# A nanobody against a FeoA-like domain

The surface this nanobody covers is a stretch of β-strands, flanked by a helix and short loops, on a ferrous iron transporter FeoA-like domain-containing protein from Planctomycetota. It mixes hydrophobic side chains with basic ones.

Target sequence: MVNSVVSLKTLLPGQFGEVFRLEGRPEDIHRLEEFGLGRGTRIEMFRAGNPCIVRMGSNKVCLRLDRALDVLVRSVG

Starting nanobody: QVQLVESGGGLAQAGGSLRLSCAASGRTSSISIMAWFRQPPGKEREFVAAGLWSGDYTYYADSVKGRFTISRDNAKNTVYLQMNSLKPEDTAVYYCAATGIGLLDGPEDYDYWGQGTQVTVSS

The two are predicted to dock like this:
Amino acid sequence: MVNSVVSLKTLLPGQFGEVFRLEGRPEDIHRLEEFGLGRGTRIEMFRAGNPCIVRMGSNKVCLRLDRALDVLVRSVG
Amino acid sequence: QVQLVESGGGLAQAGGSLRLSCAASGRTSSISIMAWFRQPPGKEREFVAAGLWSGDYTYYADSVKGRFTISRDNAKNTVYLQMNSLKPEDTAVYYCAATGIGLLDGPEDYDYWGQGTQVTVSS
Repeated sequence: MVNSVVSLKTLLPGQFGEVFRLEGRPEDIHRLEEFGLGRGTRIEMFRAGNPCIVRMGSNKVCLRLDRALDVLVRSVG
Repeated sequence: QVQLVESGGGLAQAGGSLRLSCAASGRTSSISIMAWFRQPPGKEREFVAAGLWSGDYTYYADSVKGRFTISRDNAKNTVYLQMNSLKPEDTAVYYCAATGIGLLDGPEDYDYWGQGTQVTVSS
């Protein structure tokens, strides 16, 4: 393991992570993948909190994460 | 269930101003973002502005930056679009939209929509 896996919601604004795993109901996971949040995608925590805003290139996605829906990332650094 | 009702549309002259309102009711606790989209005559619906329901983040289409301002009145569950320096190309039906998650400027990601309010800007 090169980097620890953490919940996306633990990132501070400006920090980057690489999507490792999506956790949730299948329909919610599918919806997140349609937004572009698939395994291997590099994302930036743009605005922390719940809901949070993450950036993937030019796209910004609003997410509401909890026990039932989470995004696990490998933090960069 | 969330219901959205727009108001404040009408006729304006180029260079003028209008303020649109979008009142939300029902399960508003499920809302994370509110947005304005518009559909010009004969064209597809396009993104105008979005903001977090909390009020601490706003995002605008390039074509309206500096002219339009999205804002919110928490006590009344109402979102506003202040439209200044209006141009004829701003003529459109304006729609309020809301969702819990999704791309900020992607209309397909918004779960709740209002009926629309017409804005007409004459030269």

All structures and binding outcomes here are computational predictions, not measurements, and only experiments could confirm them. Residues are numbered sequentially along each chain, without an antibody numbering scheme.

At the start, the binder's CDR3 runs along the target's strand from Lys60 to Leu63 and reaches the helix at Arg31 and Phe35. CDR2 covers the target's Phe46, Arg47 and Ile53, while CDR1 meets its Pro51, Cys62 and Arg64. Each design makes replacements in the baseline, the best binder so far, and is compared with it.

## Design 1: Asp105Tyr

Asp105Tyr, in CDR3, ranks worse. Neither side chain holds a lasting contact with the target. Elsewhere, the binder's Leu52 shifts from the target's Arg47 toward Pro51 and Cys62, and its Tyr57 leaves Phe46, so the cost may be indirect. The starting sequence remains the baseline.

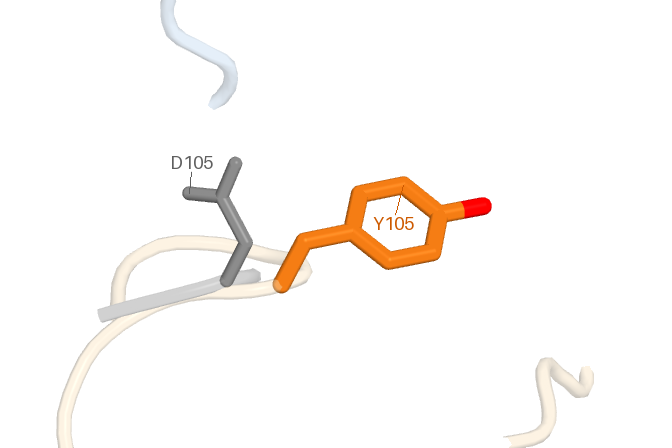
Asp105Tyr, with the old side chain gray and the new one orange; target residues, blue in these close-ups, are too distant to appear here. Here and below, any dashes link polar atoms that lie close in one sampled model; the text goes by what most predictions agree on, which may be fewer bonds.

## Design 2: Ile101Leu

With Ile101Leu in CDR3, predicted affinity is far lower. The isoleucine lies against the target's Arg31, Phe35, Leu63 and Arg64, and its backbone hydrogen-bonds to Arg31. The leucine version cannot be placed reliably and is dropped. Since the two are isomers, shape is a likelier cause than hydrophobicity.

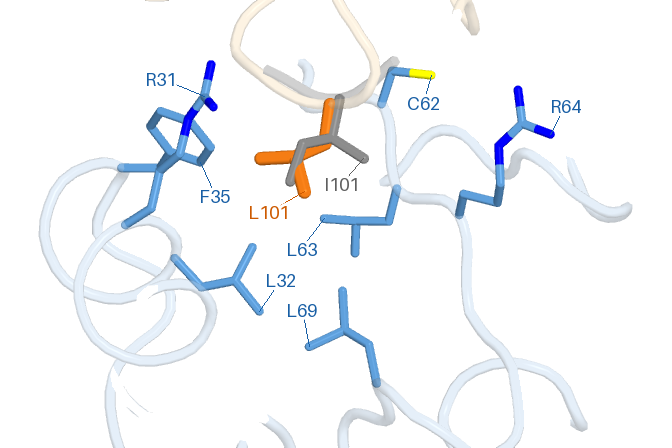
Ile101Leu among the target's Arg31, Phe35, Leu63 and Arg64.

## Design 3: Tyr59Asp

Tyr59Asp, in CDR2, ranks better. The tyrosine only grazes the target's Lys60, whereas aspartate forms a salt bridge with it. Giving that positive charge a negative partner plausibly explains the gain, and this design becomes the baseline.

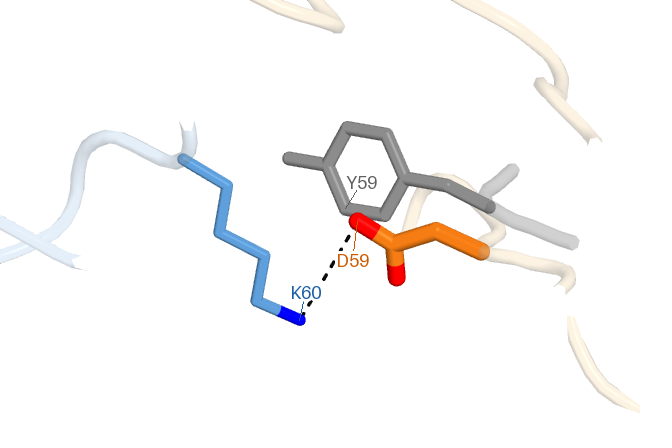
Tyr59Asp beside the target's Lys60.

## Design 4: Asp59Pro and Asp109Asn

Together, Asp59Pro in CDR2 and Asp109Asn in CDR3 are predicted to be very harmful. In the baseline, the binder's Asp59 pairs with the target's Lys60 and its Asp109 rests against Phe35. No dependable binding mode emerges for the new sequence. Proline removes a charge and constrains the backbone, but its share of the damage is unknown. Neither replacement is kept.

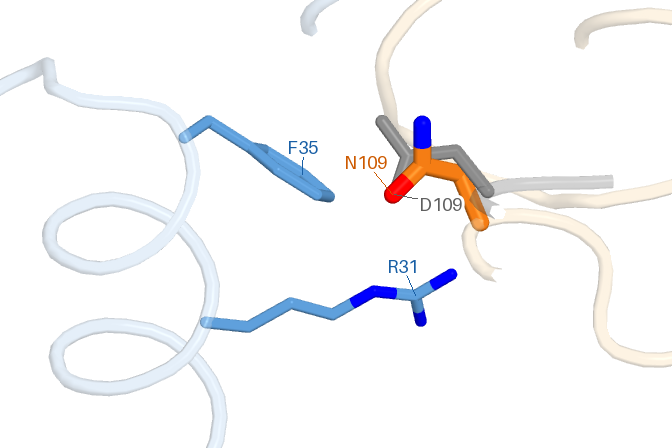
Asp109Asn near the target's Arg31 and Phe35.

## Design 5: Gly102Pro

Gly102Pro, in CDR3, ranks far worse. The glycine makes a main-chain hydrogen bond with the backbone of the target's Cys62, while the proline version has no trustworthy placement. Proline lacks an amide hydrogen and restricts backbone angles, either of which could upset this close approach to the strand. Glycine stays.

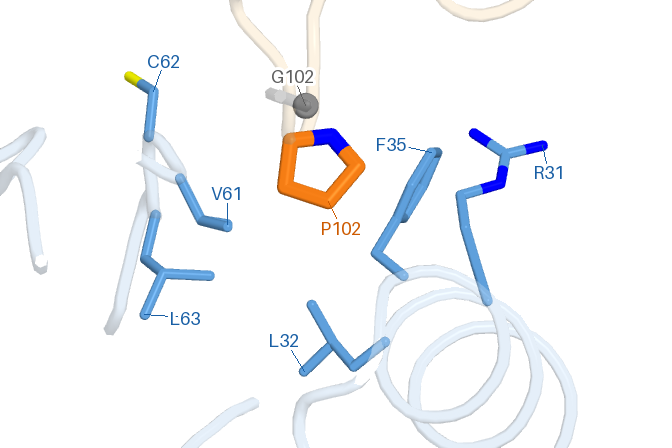
Gly102Pro by the target's Phe35, Val61, Cys62 and Leu63.

## Design 6: Leu104Tyr and Asp109Phe

Predicted affinity falls steeply with Leu104Tyr and Asp109Phe, both in CDR3. The binder's Leu104 nestles against the target's Ile53, Lys60, Val61 and Cys62. Tyrosine retains only Lys60, including the backbone hydrogen bond. The new Phe109 keeps the target's Phe35 and adds Glu34 and a backbone hydrogen bond to Arg31. Lost hydrophobic packing at 104 may outweigh these additions, though the effects are not separated. The pair is discarded.

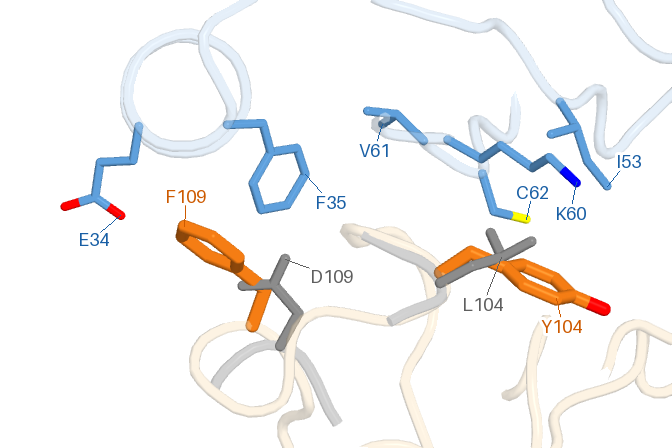
Leu104Tyr and Asp109Phe with the target's Glu34, Phe35, Ile53 and Lys60 to Cys62.

## Design 7: Asp59Tyr and Asp109Met

Asp59Tyr in CDR2 with Asp109Met in CDR3 ranks far worse. Restoring tyrosine gives up the salt bridge to the target's Lys60, while methionine touches the target's Phe35 just as aspartate does. Undoing the gain of design 3 probably explains part of the drop, and methionine may add to it. The baseline stands.

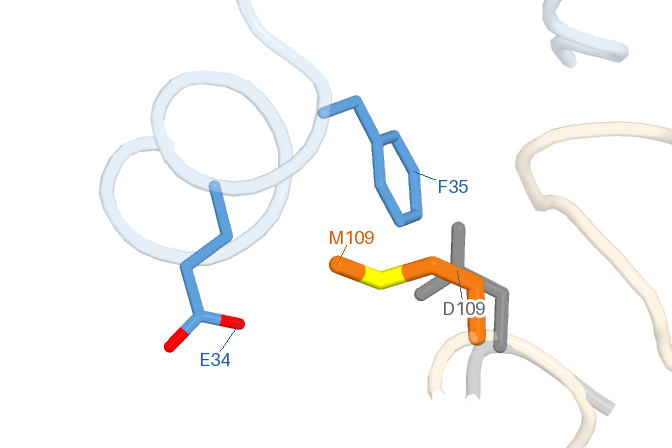
Asp109Met next to the target's Glu34 and Phe35.

## Design 8: Asp111Arg

Asp111Arg, in CDR3, is predicted to be harmless. The aspartate forms a salt bridge with the target's Arg31, and the arginine finds no lasting partner. That ion pair therefore seems to contribute little, perhaps because water competes for it. With nothing gained, Asp111 stays.

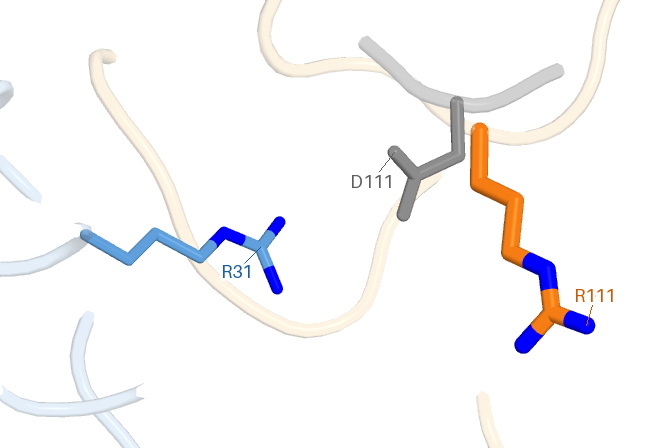
Asp111Arg near the target's Arg31.

## Design 9: Ile31Thr and Ile101Val

The ranking is about the same with Ile31Thr in CDR1 and Ile101Val in CDR3. The binder's residue 31 loses its backbone hydrogen bond to the target's Arg64. Valine lets go of the target's Arg31 but keeps Phe35, Cys62, Leu63 and Arg64. Among other shifts, the binder's Ser54 gains a hydrogen bond to Arg47 and its Tyr57 loses one to Lys60. Valine may fit where leucine does not because it largely preserves isoleucine's shape. Neither change is adopted.

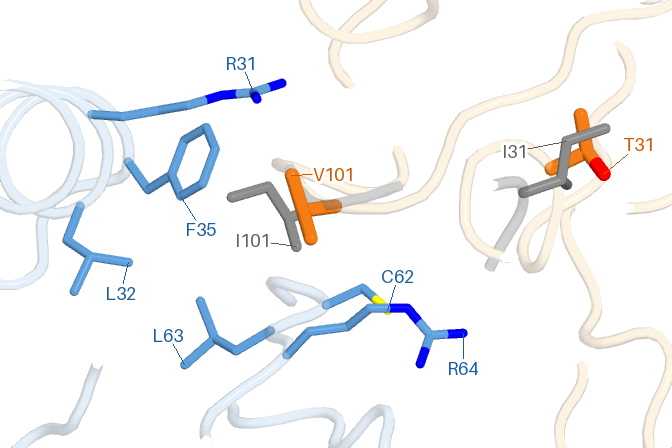
Ile101Val and Ile31Thr with the target's Arg31, Phe35, Leu63 and Arg64.

## Design 10: Asp59Tyr and Leu104Arg

Combining Asp59Tyr in CDR2 with Leu104Arg in CDR3 is predicted to do great harm. No credible complex results, so the new contacts are unknown. The pair removes the acidic partner of the target's Lys60 and puts a positive charge where leucine lies against that lysine and the hydrophobic Ile53 and Val61. Both could contribute, and both are dropped.

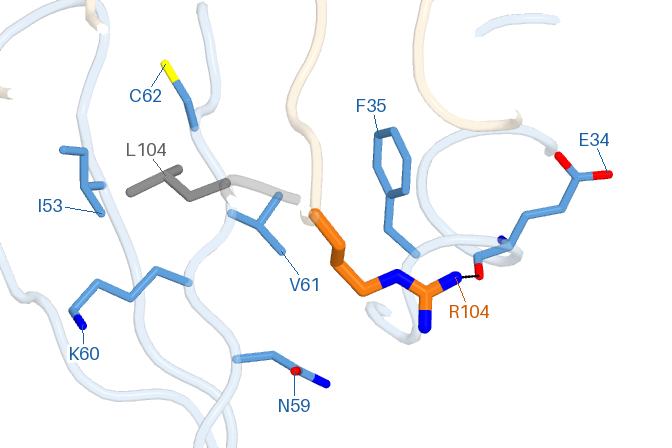
Leu104Arg by the target's Ile53 and Asn59 to Cys62.

## Design 11: Ile101Gln and Asp105Tyr

With Ile101Gln and Asp105Tyr in CDR3, predicted affinity is higher. Glutamine gives up most of isoleucine's packing, keeps the target's Phe35 and hydrogen-bonds to the backbone of Arg64. Where the binder's Asp105 has no partner, tyrosine now lies along the target's Asn59 and Lys60 and hydrogen-bonds to the lysine, while the binder's Leu103 leaves Asn59.

The same tyrosine ranks worse in design 1, so its value may depend on the binder's Gln101 or Asp59, or glutamine may supply the gain. Both replacements enter the baseline.

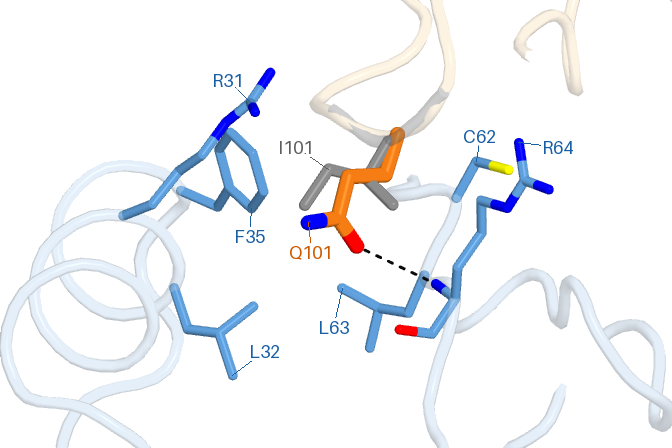
Ile101Gln among the target's Arg31, Phe35, Leu63 and Arg64.

## Design 12: Leu104Ile and Asp109Gly

Leu104Ile and Asp109Gly, both in CDR3, rank better. Isoleucine keeps the backbone hydrogen bond to the target's Lys60 and the packing against Lys60, Val61 and Cys62, and it reaches Ile53, which leucine no longer touches in this baseline. Glycine only skims the target's Arg31 and Phe35, giving up aspartate's firmer contact with the ring. The binder's Gln101 also leaves Phe35, and its Leu103 leaves Val61. A snugger fit at 104 or a freer loop at 109 could be responsible, and both are carried forward.

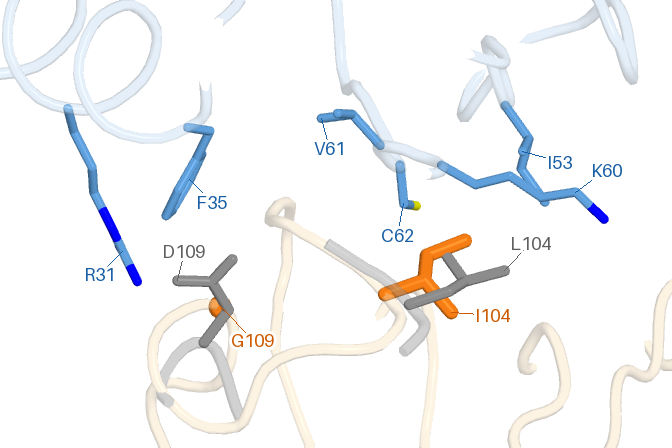
Leu104Ile and Asp109Gly with the target's Arg31, Phe35, Ile53 and Lys60 to Cys62.

## Design 13: Ser32Arg and Ile104Met

Predicted affinity is lower with Ser32Arg in CDR1 and Ile104Met in CDR3. Arginine keeps the target's Pro51 but trades serine's hydrogen bond to Arg64 for a close approach of like charges. The backbones of the binder's Ser29 and Ser30 also lose Arg64. Methionine holds the target's Ile53 and Lys60 but loses Val61 and Cys62. Repulsion and poorer packing may both count, despite added contacts from the binder's Tyr57 and Tyr105. The baseline is unchanged.

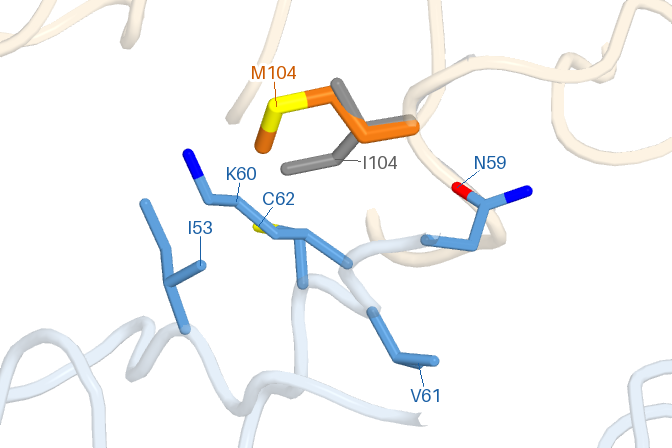
Ile104Met against the target's Ile53 and Asn59 to Cys62.

## Design 14: Ser30Gly

Ser30Gly, in CDR1, leaves predicted affinity essentially unchanged. Backbone hydrogen bonds from the binder's residues 29 and 30 to the target's Arg64 disappear, which suggests they are dispensable. Serine is retained.

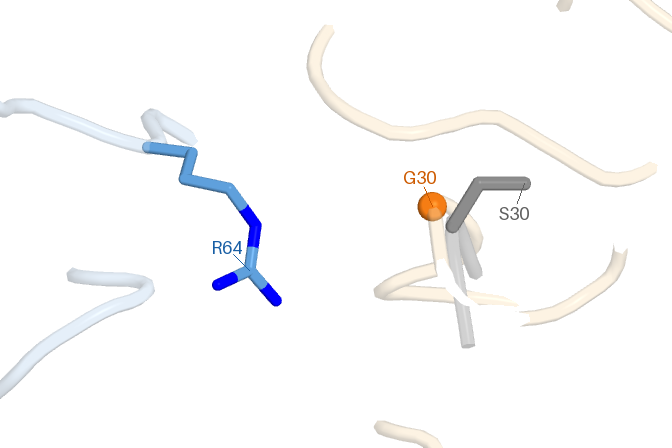
Ser30Gly near the target's Arg64.

## Design 15: Gly102Met

Gly102Met, in CDR3, is predicted to be severely harmful. The backbone hydrogen bond to the target's Cys62 survives, the binder's Ile104 loses Val61, and its Ile31 gains a backbone hydrogen bond to Arg64. These modest shifts hardly explain so large a drop. A side chain here may strain or crowd the loop, and glycine remains.

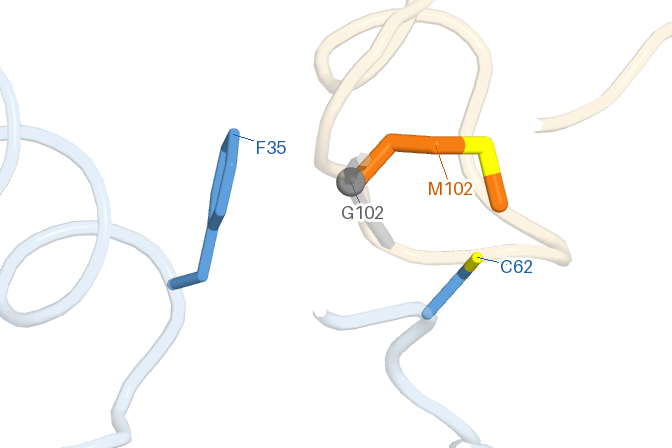
Gly102Met with the target's Phe35 and Cys62.

## Design 16: Leu52Phe and Asp59Gly

The CDR2 pair Leu52Phe and Asp59Gly ranks far worse. Leucine's packing against the target's Arg47 and Ile53 and aspartate's salt bridge to Lys60 both vanish, and neither new residue finds a stable partner. The whole binder shifts, with its Ser32, Ile33 and Tyr57 losing the target's Arg64, Cys62 and Phe46, respectively. An oversized ring, the missing charge or both could dislodge it. The pair is set aside.

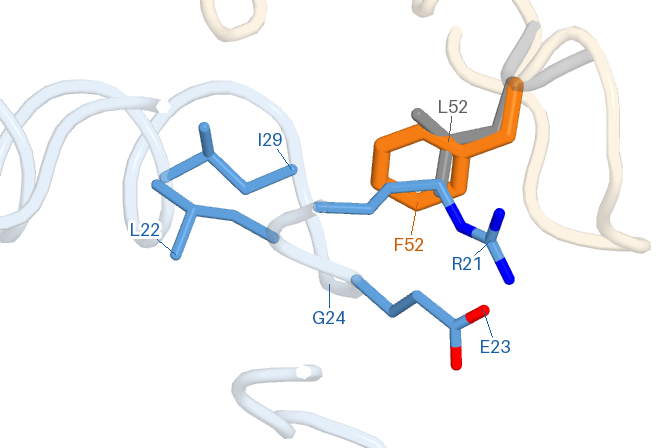
Leu52Phe, with the old binder superposed on the new pose, near the target's Arg21 to Gly24 and Ile29.

## Design 17: Gly102Tyr

With Gly102Tyr in CDR3, predicted affinity is much lower. Tyrosine keeps the backbone bond to the target's Cys62 and adds contacts with Arg31 and Phe35, but the binder's Ile104 again loses Val61, and CDR1 rearranges its bonds to Arg64. Taken with proline and methionine, this suggests the loop needs glycine's small size or backbone freedom more than extra packing. The baseline keeps glycine.

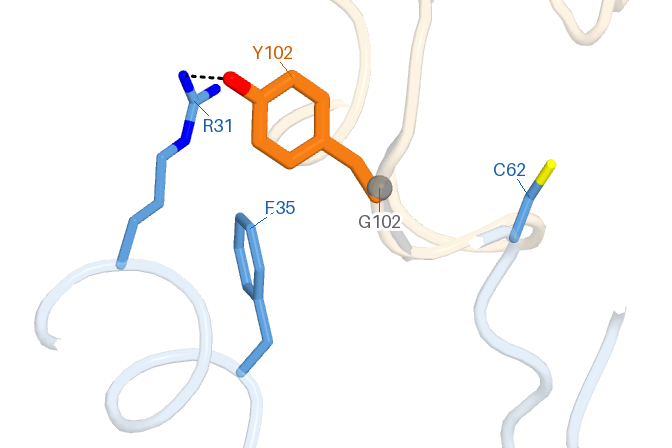
Gly102Tyr by the target's Arg31, Phe35 and Cys62.

## Design 18: Ser54Gly

Ser54Gly, in CDR2, ranks level with the baseline. Serine only brushes the target's Arg47 and glycine makes no lasting contact, so there is apparently little to lose. The change is not kept.

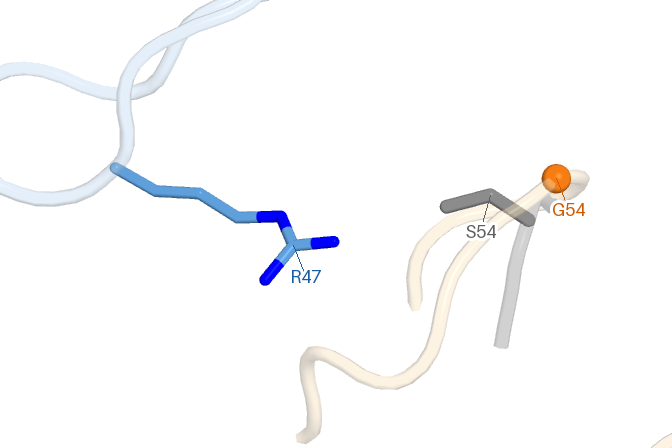
Ser54Gly near the target's Arg47.

## Design 19: Leu103Asn and Ile104Phe

Leu103Asn with Ile104Phe, both in CDR3, ranks worse. Leucine leans on the target's Phe35 and Asn59, whereas the polar asparagine makes only glancing contacts. Phenylalanine keeps the target's Ile53, Lys60 and Cys62 and the backbone hydrogen bond, but loses Val61. Weaker hydrophobic packing at either position could explain the result, and neither is adopted.

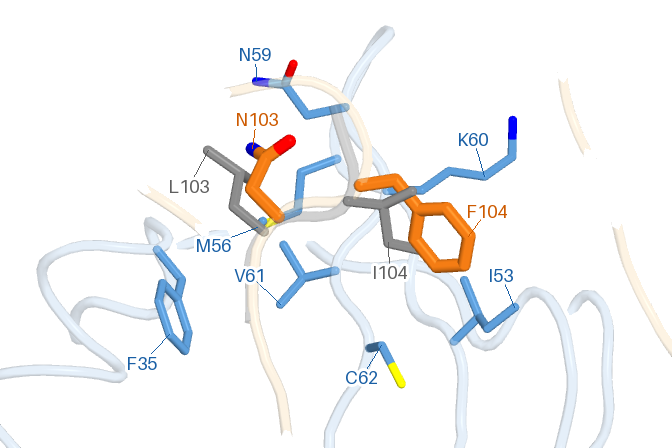
Ile104Phe and Leu103Asn with the target's Phe35, Ile53, Met56 and Asn59 to Cys62.

## The final design

The best overall is design 12, carrying Tyr59Asp, Ile101Gln, Leu104Ile, Asp105Tyr and Asp109Gly. It ranks far better than the start, and its interface is predicted with confidence.

Final sequence: QVQLVESGGGLAQAGGSLRLSCAASGRTSSISIMAWFRQPPGKEREFVAAGLWSGDYTDYADSVKGRFTISRDNAKNTVYLQMNSLKPEDTAVYYCAATGQGLIYGPEGYDYWGQGTQVTVSS

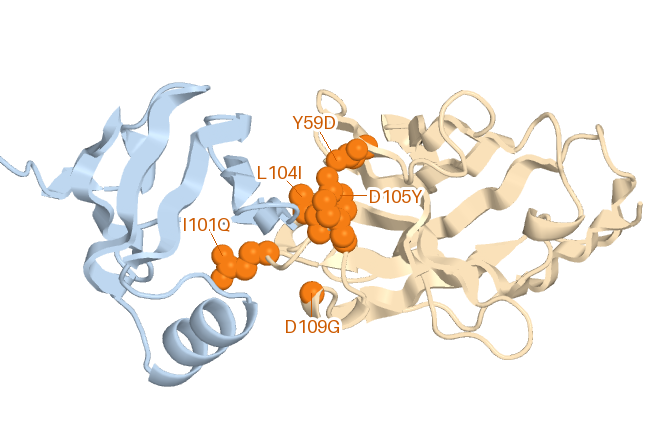
The final complex, with the target pale blue, the binder pale orange and side chains that differ from the start as orange spheres.

## What this target wants from a binder

The predictions favor a CDR3 that pairs its backbone with the target's Lys60 and Cys62, through binder positions 104 and 102. They favor glycine at 102 and a branched aliphatic residue at 104, covering the target's Ile53, Val61 and Cys62. Aspartate at binder position 59, facing Lys60, is the only gain shown by a single replacement. Gln101, which reaches the target's Arg64 backbone, Tyr105 over Lys60, and Gly109 are favored only as parts of combinations.

Around this core, the best model keeps the binder's Leu52 and Tyr57 on the target's Ile53, Leu103 on Phe35, Asp56 paired with Arg47, and Ser32 bonded to Arg64. Binder positions 30, 54 and 111 appear tolerant.

The predictions argue against leucine at 101 and against proline or bulky residues at 102. Less certainly, because these changes come in pairs, they disfavor aromatic or long side chains at 104, phenylalanine at 52, asparagine at 103, and positive charges beside the target's Lys60 or Arg64.